Tuning a nanobody against an EthD domain-containing protein

The starting design is a 121-residue nanobody that rests its three binding loops, CDR1 to CDR3, against a helix and nearby strands and loops of an EthD domain-containing protein from Alphaproteobacteria. Every structure and outcome here is a computed prediction, not a laboratory measurement.

Target: MKDYCFVVFTKPVAGQDAEYNRWYDTRHVPDVLAVPGFVSARRYAADVEGGRQYLALYGMKADDPEAVLADLSARAGTERMPMSPALDNESISAVLYEALEPLEAASE

Starting design: QVQLVETGGGLVQPGGSLRLSCTASGFTLQYYTMHWVRQAPGKGLEWLSSIFAFNNNKSYADSVKGRFTISRDNAKNTLYLQMNSLQPDDTAVYFCARSVSFRDSDEMDYWGQGTQVTVSS

The predicted pose of the binder on its target:
Amino acid sequence: MKDYCFVVFTKPVAGQDAEYNRWYDTRHVPDVLAVPGFVSARRYAADVEGGRQYLALYGMKADDPEAVLADLSARAGTERMPMSPALDNESISAVLYEALEPLEAASE
Amino acid sequence: QVQLVETGGGLVQPGGSLRLSCTASGFTLQYYTMHWVRQAPGKGLEWLSSIFAFNNNKSYADSVKGRFTISRDNAKNTLYLQMNSLQPDDTAVYFCARSVSFRDSDEMDYWGQGTQVTVSS
Repeated sequence: MKDYCFVVFTKPVAGQDAEYNRWYDTRHVPDVLAVPGFVSARRYAADVEGGRQYLALYGMKADDPEAVLADLSARAGTERMPMSPALDNESISAVLYEALEPLEAASE
Repeated sequence: QVQLVETGGGLVQPGGSLRLSCTASGFTLQYYTMHWVRQAPGKGLEWLSSIFAFNNNKSYADSVKGRFTISRDNAKNTLYLQMNSLQPDDTAVYFCARSVSFRDSDEMDYWGQGTQVTVSS
């Protein structure tokens, strides 16, 4: 079983930040964490040119991370994981990263 | 009832353009990595292009880069392949396909029936 980070950038539809964040925090994050293999979530925001950008980092532990993401894909847009019209669908950028070995000082 | 249906194939002269469509039903196309693949007469399958699940990232085979453009219309649940500067070597049956998983892989679980493209004088 290995550790992964699913790194997701998104933006709200212009002017819909409040509803986008409400949906994301109260519905979407819990729905993603309900997918077996996802073990943690943390959201971040930054002010960038063109407005506020949002980042979600999902921790995943899996033997088969592609199966976990296939489960996610099958749920998204259904009643199990409703998607908000406040989410700009064209903004979604998601990449799965495999955890590299931690860098620790030798014990001596 | 996952289905993929390609349309838009036909006969076109060298140098011409054609746009293929792939309409999906039974799933939300945007949440899967989608591909265009072709099979020329007497040849194996050739991967052409992908558009990745959950983002706008796209990739192309060297043989079509600059001439073909993959895109999707999420409101219509439809995948497109815009093909420009067509040559006789582009003659093939063109398929759209869905990946089993998020990543581009050789594991594709659903395929369309294919649409014939013929480039000839």

Numbering runs sequentially along each chain, without an antibody scheme. In CDR1, Gln30 hydrogen-bonds to the backbone of target Asn89. Binder Tyr31 lies against target Ser73, Ala76 and Met83, its backbone bonding to that serine, which binder Tyr32 and Phe54 also touch. CDR2's Asn55 bonds to the backbone of target Ala94, and framework Asn74 to target Glu90. In CDR3, Phe102 meets target Phe6 and Leu69, and Arg103 leans on target Glu66. Each step makes one or two swaps in the best design so far.

1. Tyr31→Ala/Arg103→Ser: predicted affinity is diminished versus the starting design. The swaps remove a CDR1 ring from target Ser73, Ala76 and Met83, and a long CDR3 side chain from target Glu66. Lost contact surface is a plausible cause, but the variant cannot be placed reliably, and neither swap can be blamed alone.

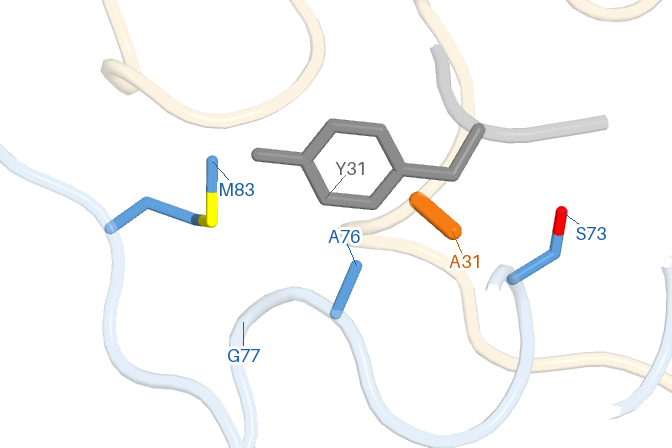
Tyr31→Ala, with the old side chain in gray, the new in orange, and target Ser73, Ala76, Gly77 and Met83 in blue. In every panel, a dashed line is a polar contact in that particular model; the description keeps to bonds found in a majority of the models.

2. The Thr28→Leu variant's predicted affinity rises above that of the starting design. In CDR1, threonine only grazes target Ala76, whereas leucine settles against Gly77, where the lack of a side chain may leave room for a larger nonpolar group. Binder Tyr31 trades target Met83 for Ile92, and binder Phe54 reaches target Phe6. Although framework Asp73 now sits near the like-charged target Glu90, the swap is kept.

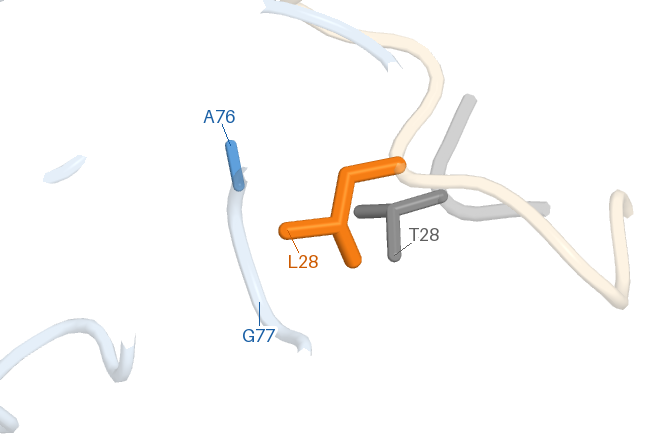
Thr28→Leu beside target Ala76 and Gly77.

3. Set Phe54→Leu against the best design so far, and the variant is predicted to bind more weakly. The CDR2 phenylalanine contacts target Phe6, Leu72 and Ala94, pairing backbone to backbone with the last. Leucine meets only target Ile92, and binder Asn55 and Asn74 lose hydrogen bonds. Despite new CDR3 contacts, the ring seems better at seating CDR2 along the target's strand.

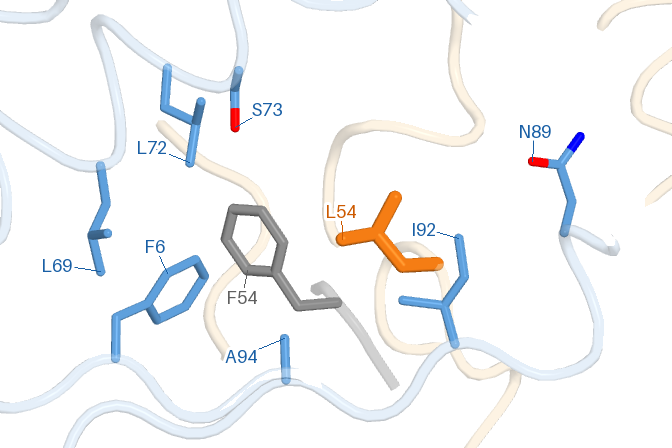
Phe54→Leu among target Phe6, Leu72, Ile92 and Ala94.

4. The binder bearing Phe52→Arg/Asn55→Ser is predicted to underperform the best design so far. Neither side chain at CDR2 position 52 holds a steady contact. Ser55 gives up the bond to target Ala94 and just brushes Ile92, while binder Gln30 gains a bond to target Asn89. Either swap could carry the cost.

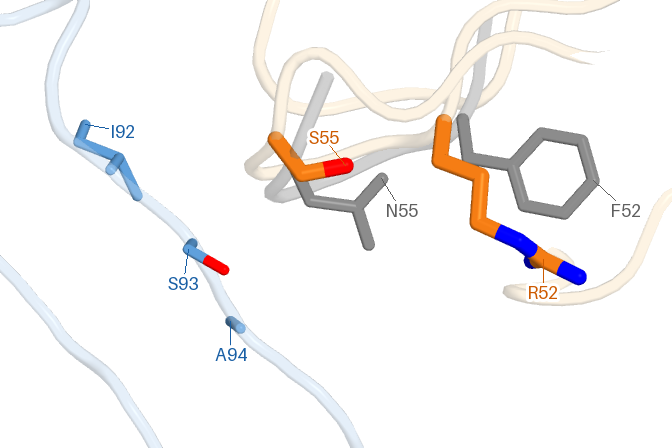
Phe52→Arg/Asn55→Ser with target Ile92, Ser93 and Ala94.

5. Ala53→Arg: predicted affinity is sharply diminished versus the best design so far. This CDR2 alanine has no stable contact with the target, and the variant finds no dependable docking position. Perhaps a long, charged side chain is hard to fit next to binder Phe54.

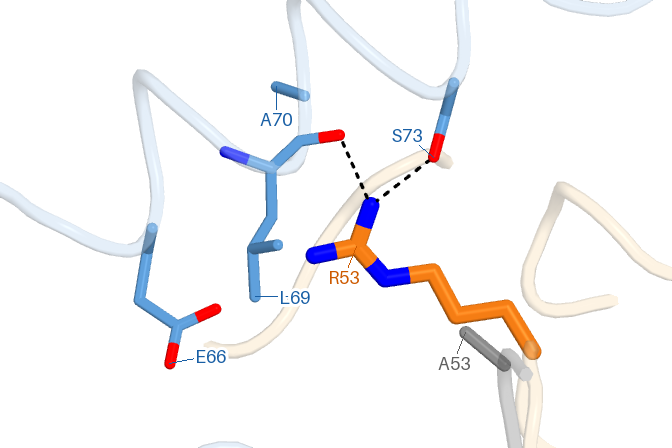
Ala53→Arg with target Glu66, Leu69, Ala70 and Ser73.

6. The Tyr31→Phe/Asn55→Leu variant's computed affinity sinks far below the best design so far. One swap takes the hydroxyl off the ring lying against target Ser73, Ala76 and Ile92. The other removes the amide that bonds to target Ala94. Both lose polar groups, but without a trustworthy pose the cause stays open.

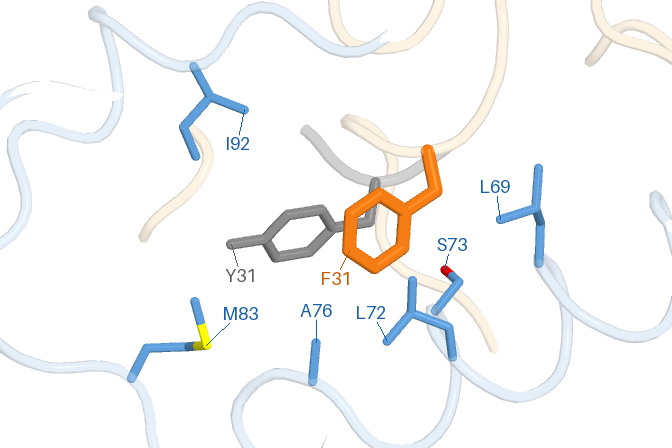
Tyr31→Phe with target Ser73, Ala76, Met83 and Ile92.

7. Compared with the best design so far, Asn55→Ser/Ser101→Pro is predicted to bind more tightly. Ser55 again loses the bond to target Ala94. In CDR3, position 101 shifts from target Glu66 to Leu69, and binder Tyr32 gains a bond to the backbone of target Ala74. Proline may help by stiffening the loop and offering leucine a nonpolar ring, though its effect is not isolated. Both swaps carry forward.

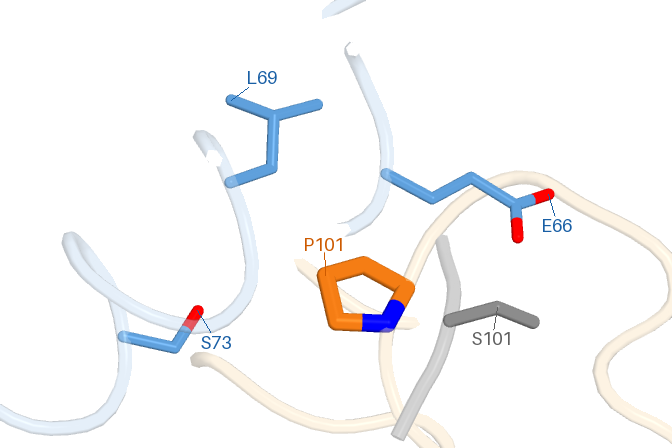
Ser101→Pro with target Glu66, Leu69 and Ser73.

8. The binder bearing Phe102→Ser/Ser105→Ile is predicted to trail the best design so far by a wide margin. No convincing pose emerges. Phe102 had covered target Phe6 and Leu69, while Ser105 had no steady partner, so losing the ring is the likelier cause.

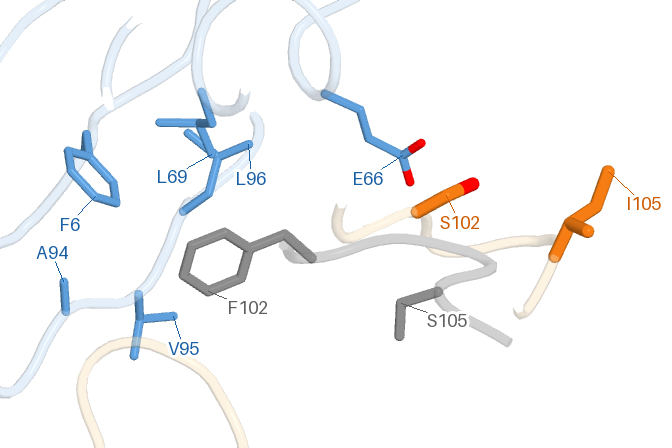
Phe102→Ser/Ser105→Ile laid onto the earlier design's pose, with target Phe6, Leu69 and Leu96.

9. Ala53→Arg/Asp104→Gly: modelled affinity is greatly diminished versus the best design so far. CDR3's Asp104 had only skimmed target Glu66, and the variant's placement is uncertain. The arginine did similar damage alone in step 5, so it may be explanation enough.

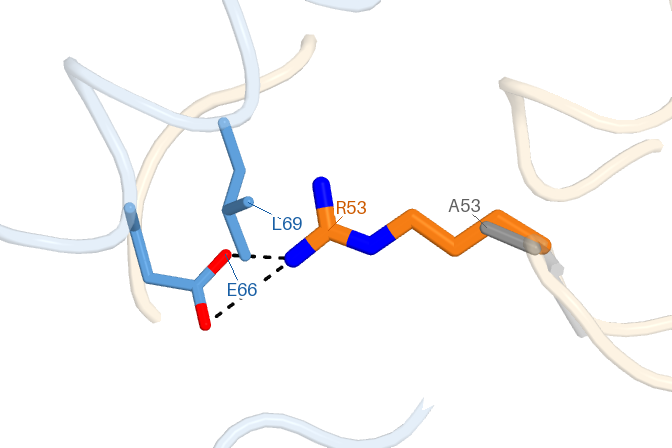
Ala53→Arg with target Glu66 and Leu69.

10. The Gln30→Asn/Glu107→Asp variant's predicted affinity stays about level with the best design so far. The shorter Asn30 turns a glancing contact into a bond to the backbone of target Asn89, while CDR3 position 107 remains without a steady partner. Contacts appear elsewhere too, including binder Phe102 on target Leu96, yet they bring no clear benefit. Neither swap is kept.

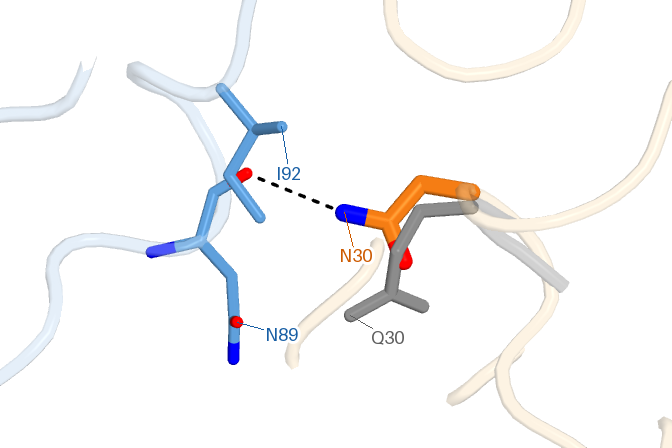
Gln30→Asn beside target Asn89 and Ile92.

11. Against the best design so far, Gln30→Asn/Pro101→Gly is expected to bind much more weakly. Asn30 merely brushes target Asn89 and Ile92, as glutamine does. Gly101 loses the contact with target Leu69, and binder Val100 comes off target Ala70. Since Asn30 was tolerated in step 10, suspicion falls on glycine loosening CDR3.

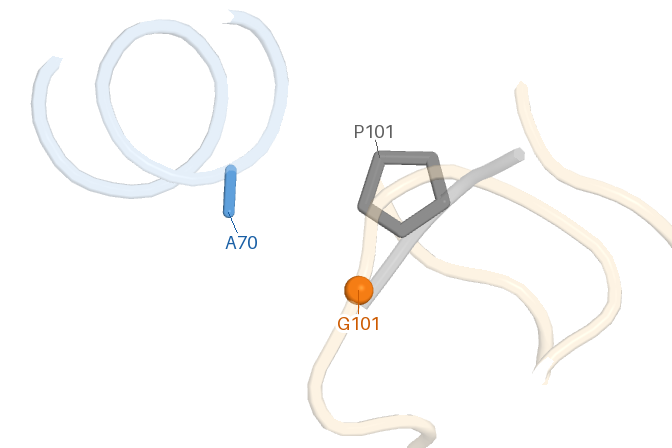
Pro101→Gly near target Ala70, with the old binder laid onto the new pose.

12. The binder bearing Ala53→Arg, now alongside Ser55 and Pro101, is predicted to fall far short of the best design so far. This time the arginine forms a salt bridge with target Glu66, but binder Val100 and Pro101 lose their hold on target Ala70 and Leu69. The charge pair appears to come at the expense of CDR3's fit on the helix.

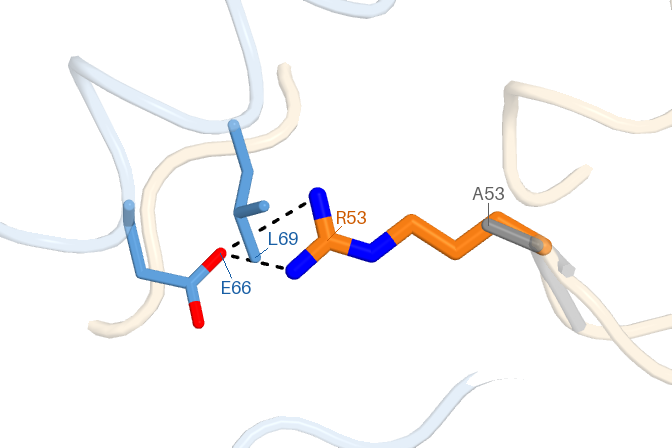
Ala53→Arg with target Glu66 and Leu69.

13. Gln30→Phe/Arg103→Gly: predicted affinity is much lower than for the best design so far. Phe30 settles on target Ile92, but binder Tyr31 loses that same contact. Gly103 gives up both the packing and the salt bridge that arginine makes with target Glu66. The new ring may simply displace a neighbor while CDR3 loses support.

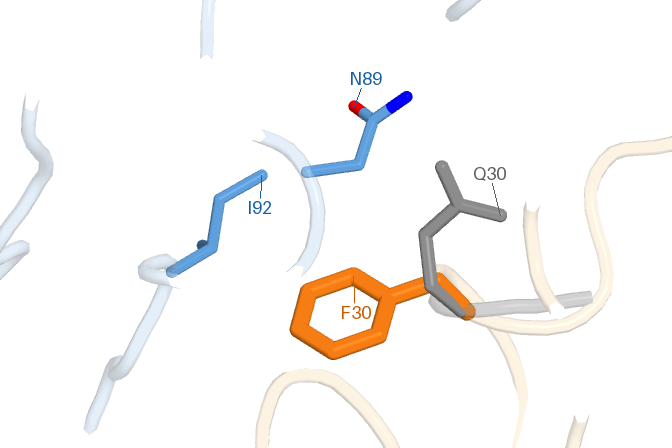
Gln30→Phe beside target Asn89 and Ile92.

14. The Pro101→Ser/Arg103→Lys variant's modelled affinity sinks far below the best design so far. Serine leaves target Leu69, and lysine, though still positive and still against target Glu66, makes no salt bridge. Binder Tyr32 also loses its bond to target Ala74. Loop shape and charge geometry may both matter here.

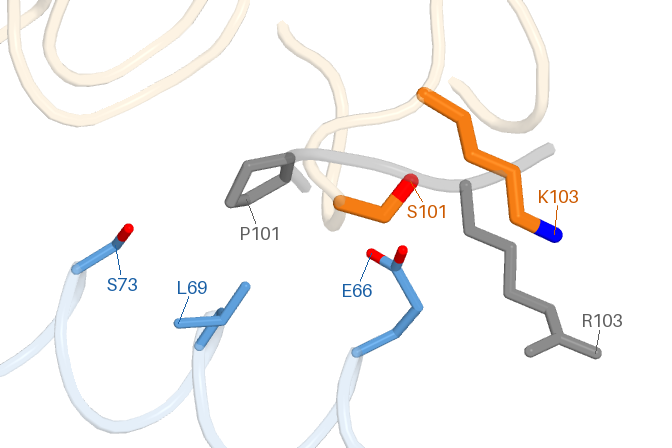
Pro101→Ser/Arg103→Lys with target Glu66, Leu69 and Ser73.

15. Set Leu29→Ile/Tyr32→Phe against the best design so far, and the variant is predicted to bind more tightly. CDR1 position 29 makes no lasting contact either way. Phe32 stays on target Ser73 and replaces the hydrogen bond to Ala74 with direct packing. A plain ring may suit that small nonpolar residue, although Ile29 could also be shaping the loop. Both swaps are kept.

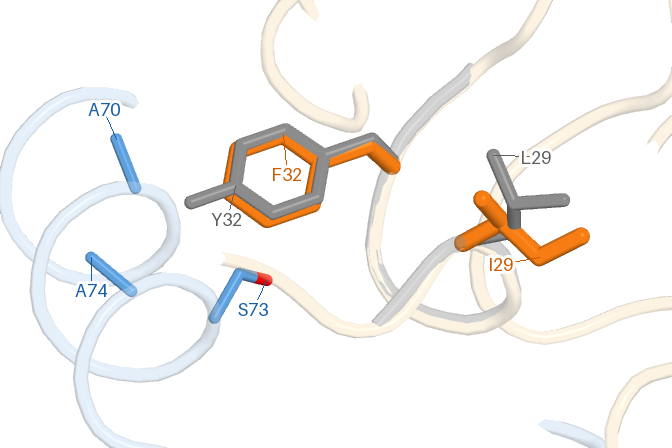
Leu29→Ile/Tyr32→Phe with target Ala70, Ser73 and Ala74.

16. The binder bearing Pro101→Gly/Phe102→Ser is predicted to underperform the best design so far severely. It cannot be docked with confidence. Both original side chains lie on target Leu69, and Phe102 also reaches target Phe6, so the pair probably strips CDR3 of its main hydrophobic grip.

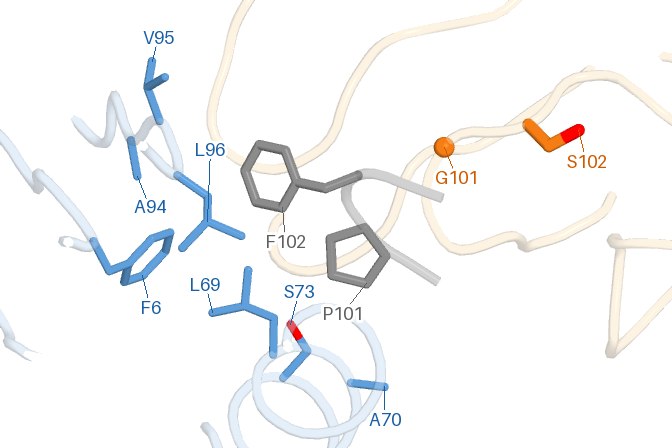
Pro101→Gly/Phe102→Ser laid onto the earlier design's pose, with target Phe6, Leu69 and Ala70.

17. Ser55→Asn/Pro101→Gly: computed affinity is diminished versus the best design so far. The restored asparagine skims target Ile92, Ser93 and Ala94 without recovering its hydrogen bond. Glycine again lets go of target Leu69, and binder Phe32 slips off target Ala74, losses the asparagine apparently cannot make up.

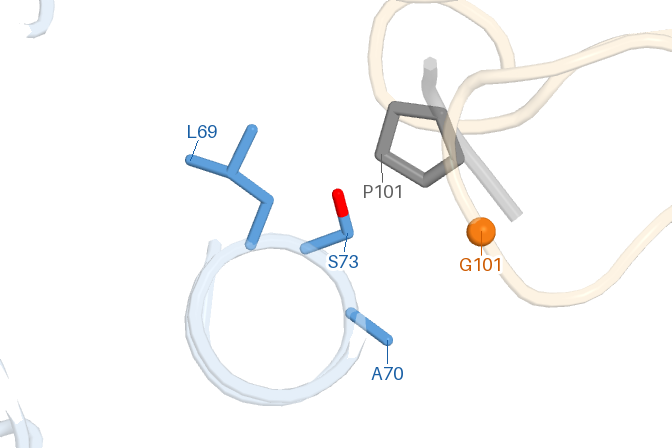
Pro101→Gly with target Leu69, Ala70 and Ser73.

18. The Phe32→Gly variant's predicted affinity drops far below the best design so far. Where the ring covers target Ser73 and Ala74, glycine hardly reaches the serine. This lone swap ties the loss to position 32, probably through missing surface and a floppier CDR1.

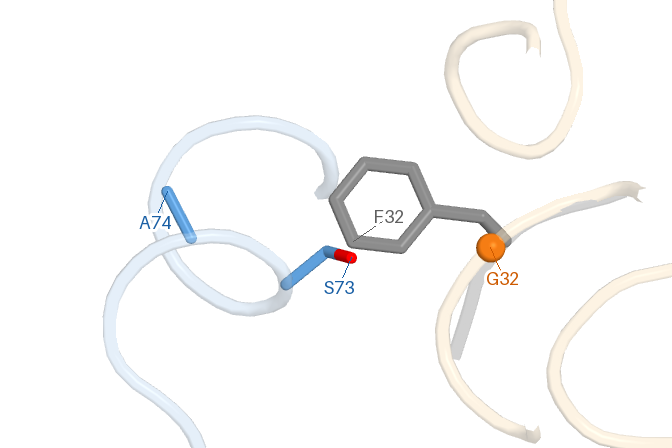
Phe32→Gly beside target Ser73 and Ala74.

19. Compared with the best design so far, Phe32→Tyr/Pro101→Gly is expected to bind much more weakly. Tyrosine keeps target Ser73 but not Ala74, glycine loses target Leu69, and binder Leu28 lifts off target Gly77. Both CDR1 and CDR3 seem less well seated, though the two swaps' shares cannot be separated.

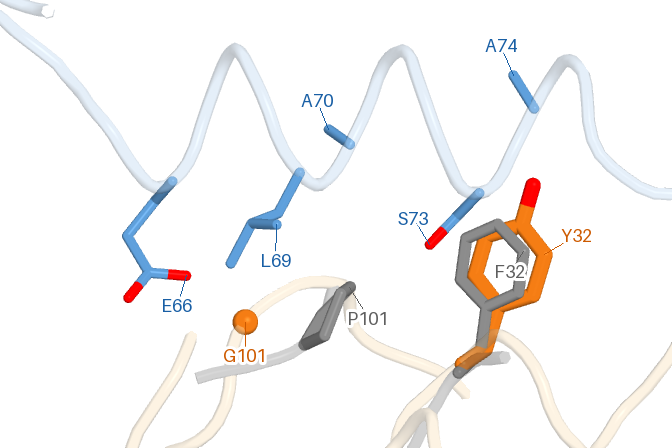
Phe32→Tyr/Pro101→Gly with target Glu66, Leu69, Ser73 and Ala74.

The best design overall comes from step 15 and carries Thr28→Leu/Leu29→Ile/Tyr32→Phe/Asn55→Ser/Ser101→Pro. It is predicted to bind far better than the start, with moderate confidence in the modelled interface.

Final design: QVQLVETGGGLVQPGGSLRLSCTASGFLIQYFTMHWVRQAPGKGLEWLSSIFAFSNNKSYADSVKGRFTISRDNAKNTLYLQMNSLQPDDTAVYFCARSVPFRDSDEMDYWGQGTQVTVSS

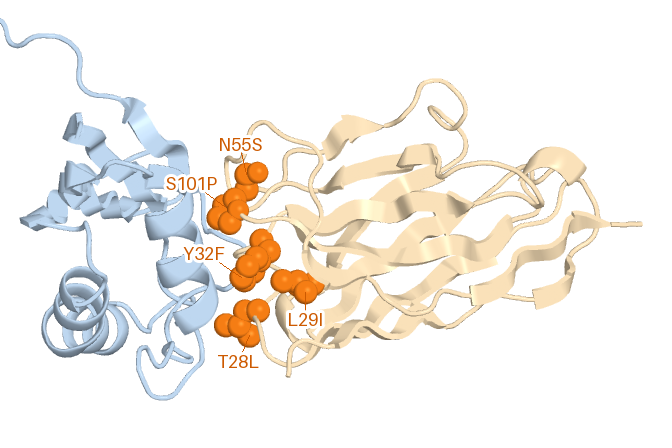
The whole final complex, with the target in pale blue, the binder in pale orange and side chains that differ from the start as orange spheres.

So what does this target want? The predictions favor nonpolar and aromatic side chains spread along its helix and the neighboring strands and loops. In CDR1, that means leucine at 28 on target Gly77, tyrosine at 31 on target Ser73, Ala76 and Ile92, and phenylalanine at 32 on target Ser73 and Ala74. In CDR2, they favor phenylalanine over leucine at 54, with its ring on target Phe6 and its backbone bonded to Ala94. In CDR3, Val100, Pro101 and Phe102 form a hydrophobic run over target Ala70, Leu69 and Phe6. Framework Asn74 adds hydrogen bonds to target Asn89 and Glu90.

The predictions argue against arginine at binder position 53, even when it makes a salt bridge, and against stripping out the interface rings. Every variant that replaces Pro101 or Arg103 also fares worse, though always with a second swap present. An extra polar contact is no guarantee of a predicted gain, and preserving the fit of the rings and of CDR3 appears to count for more.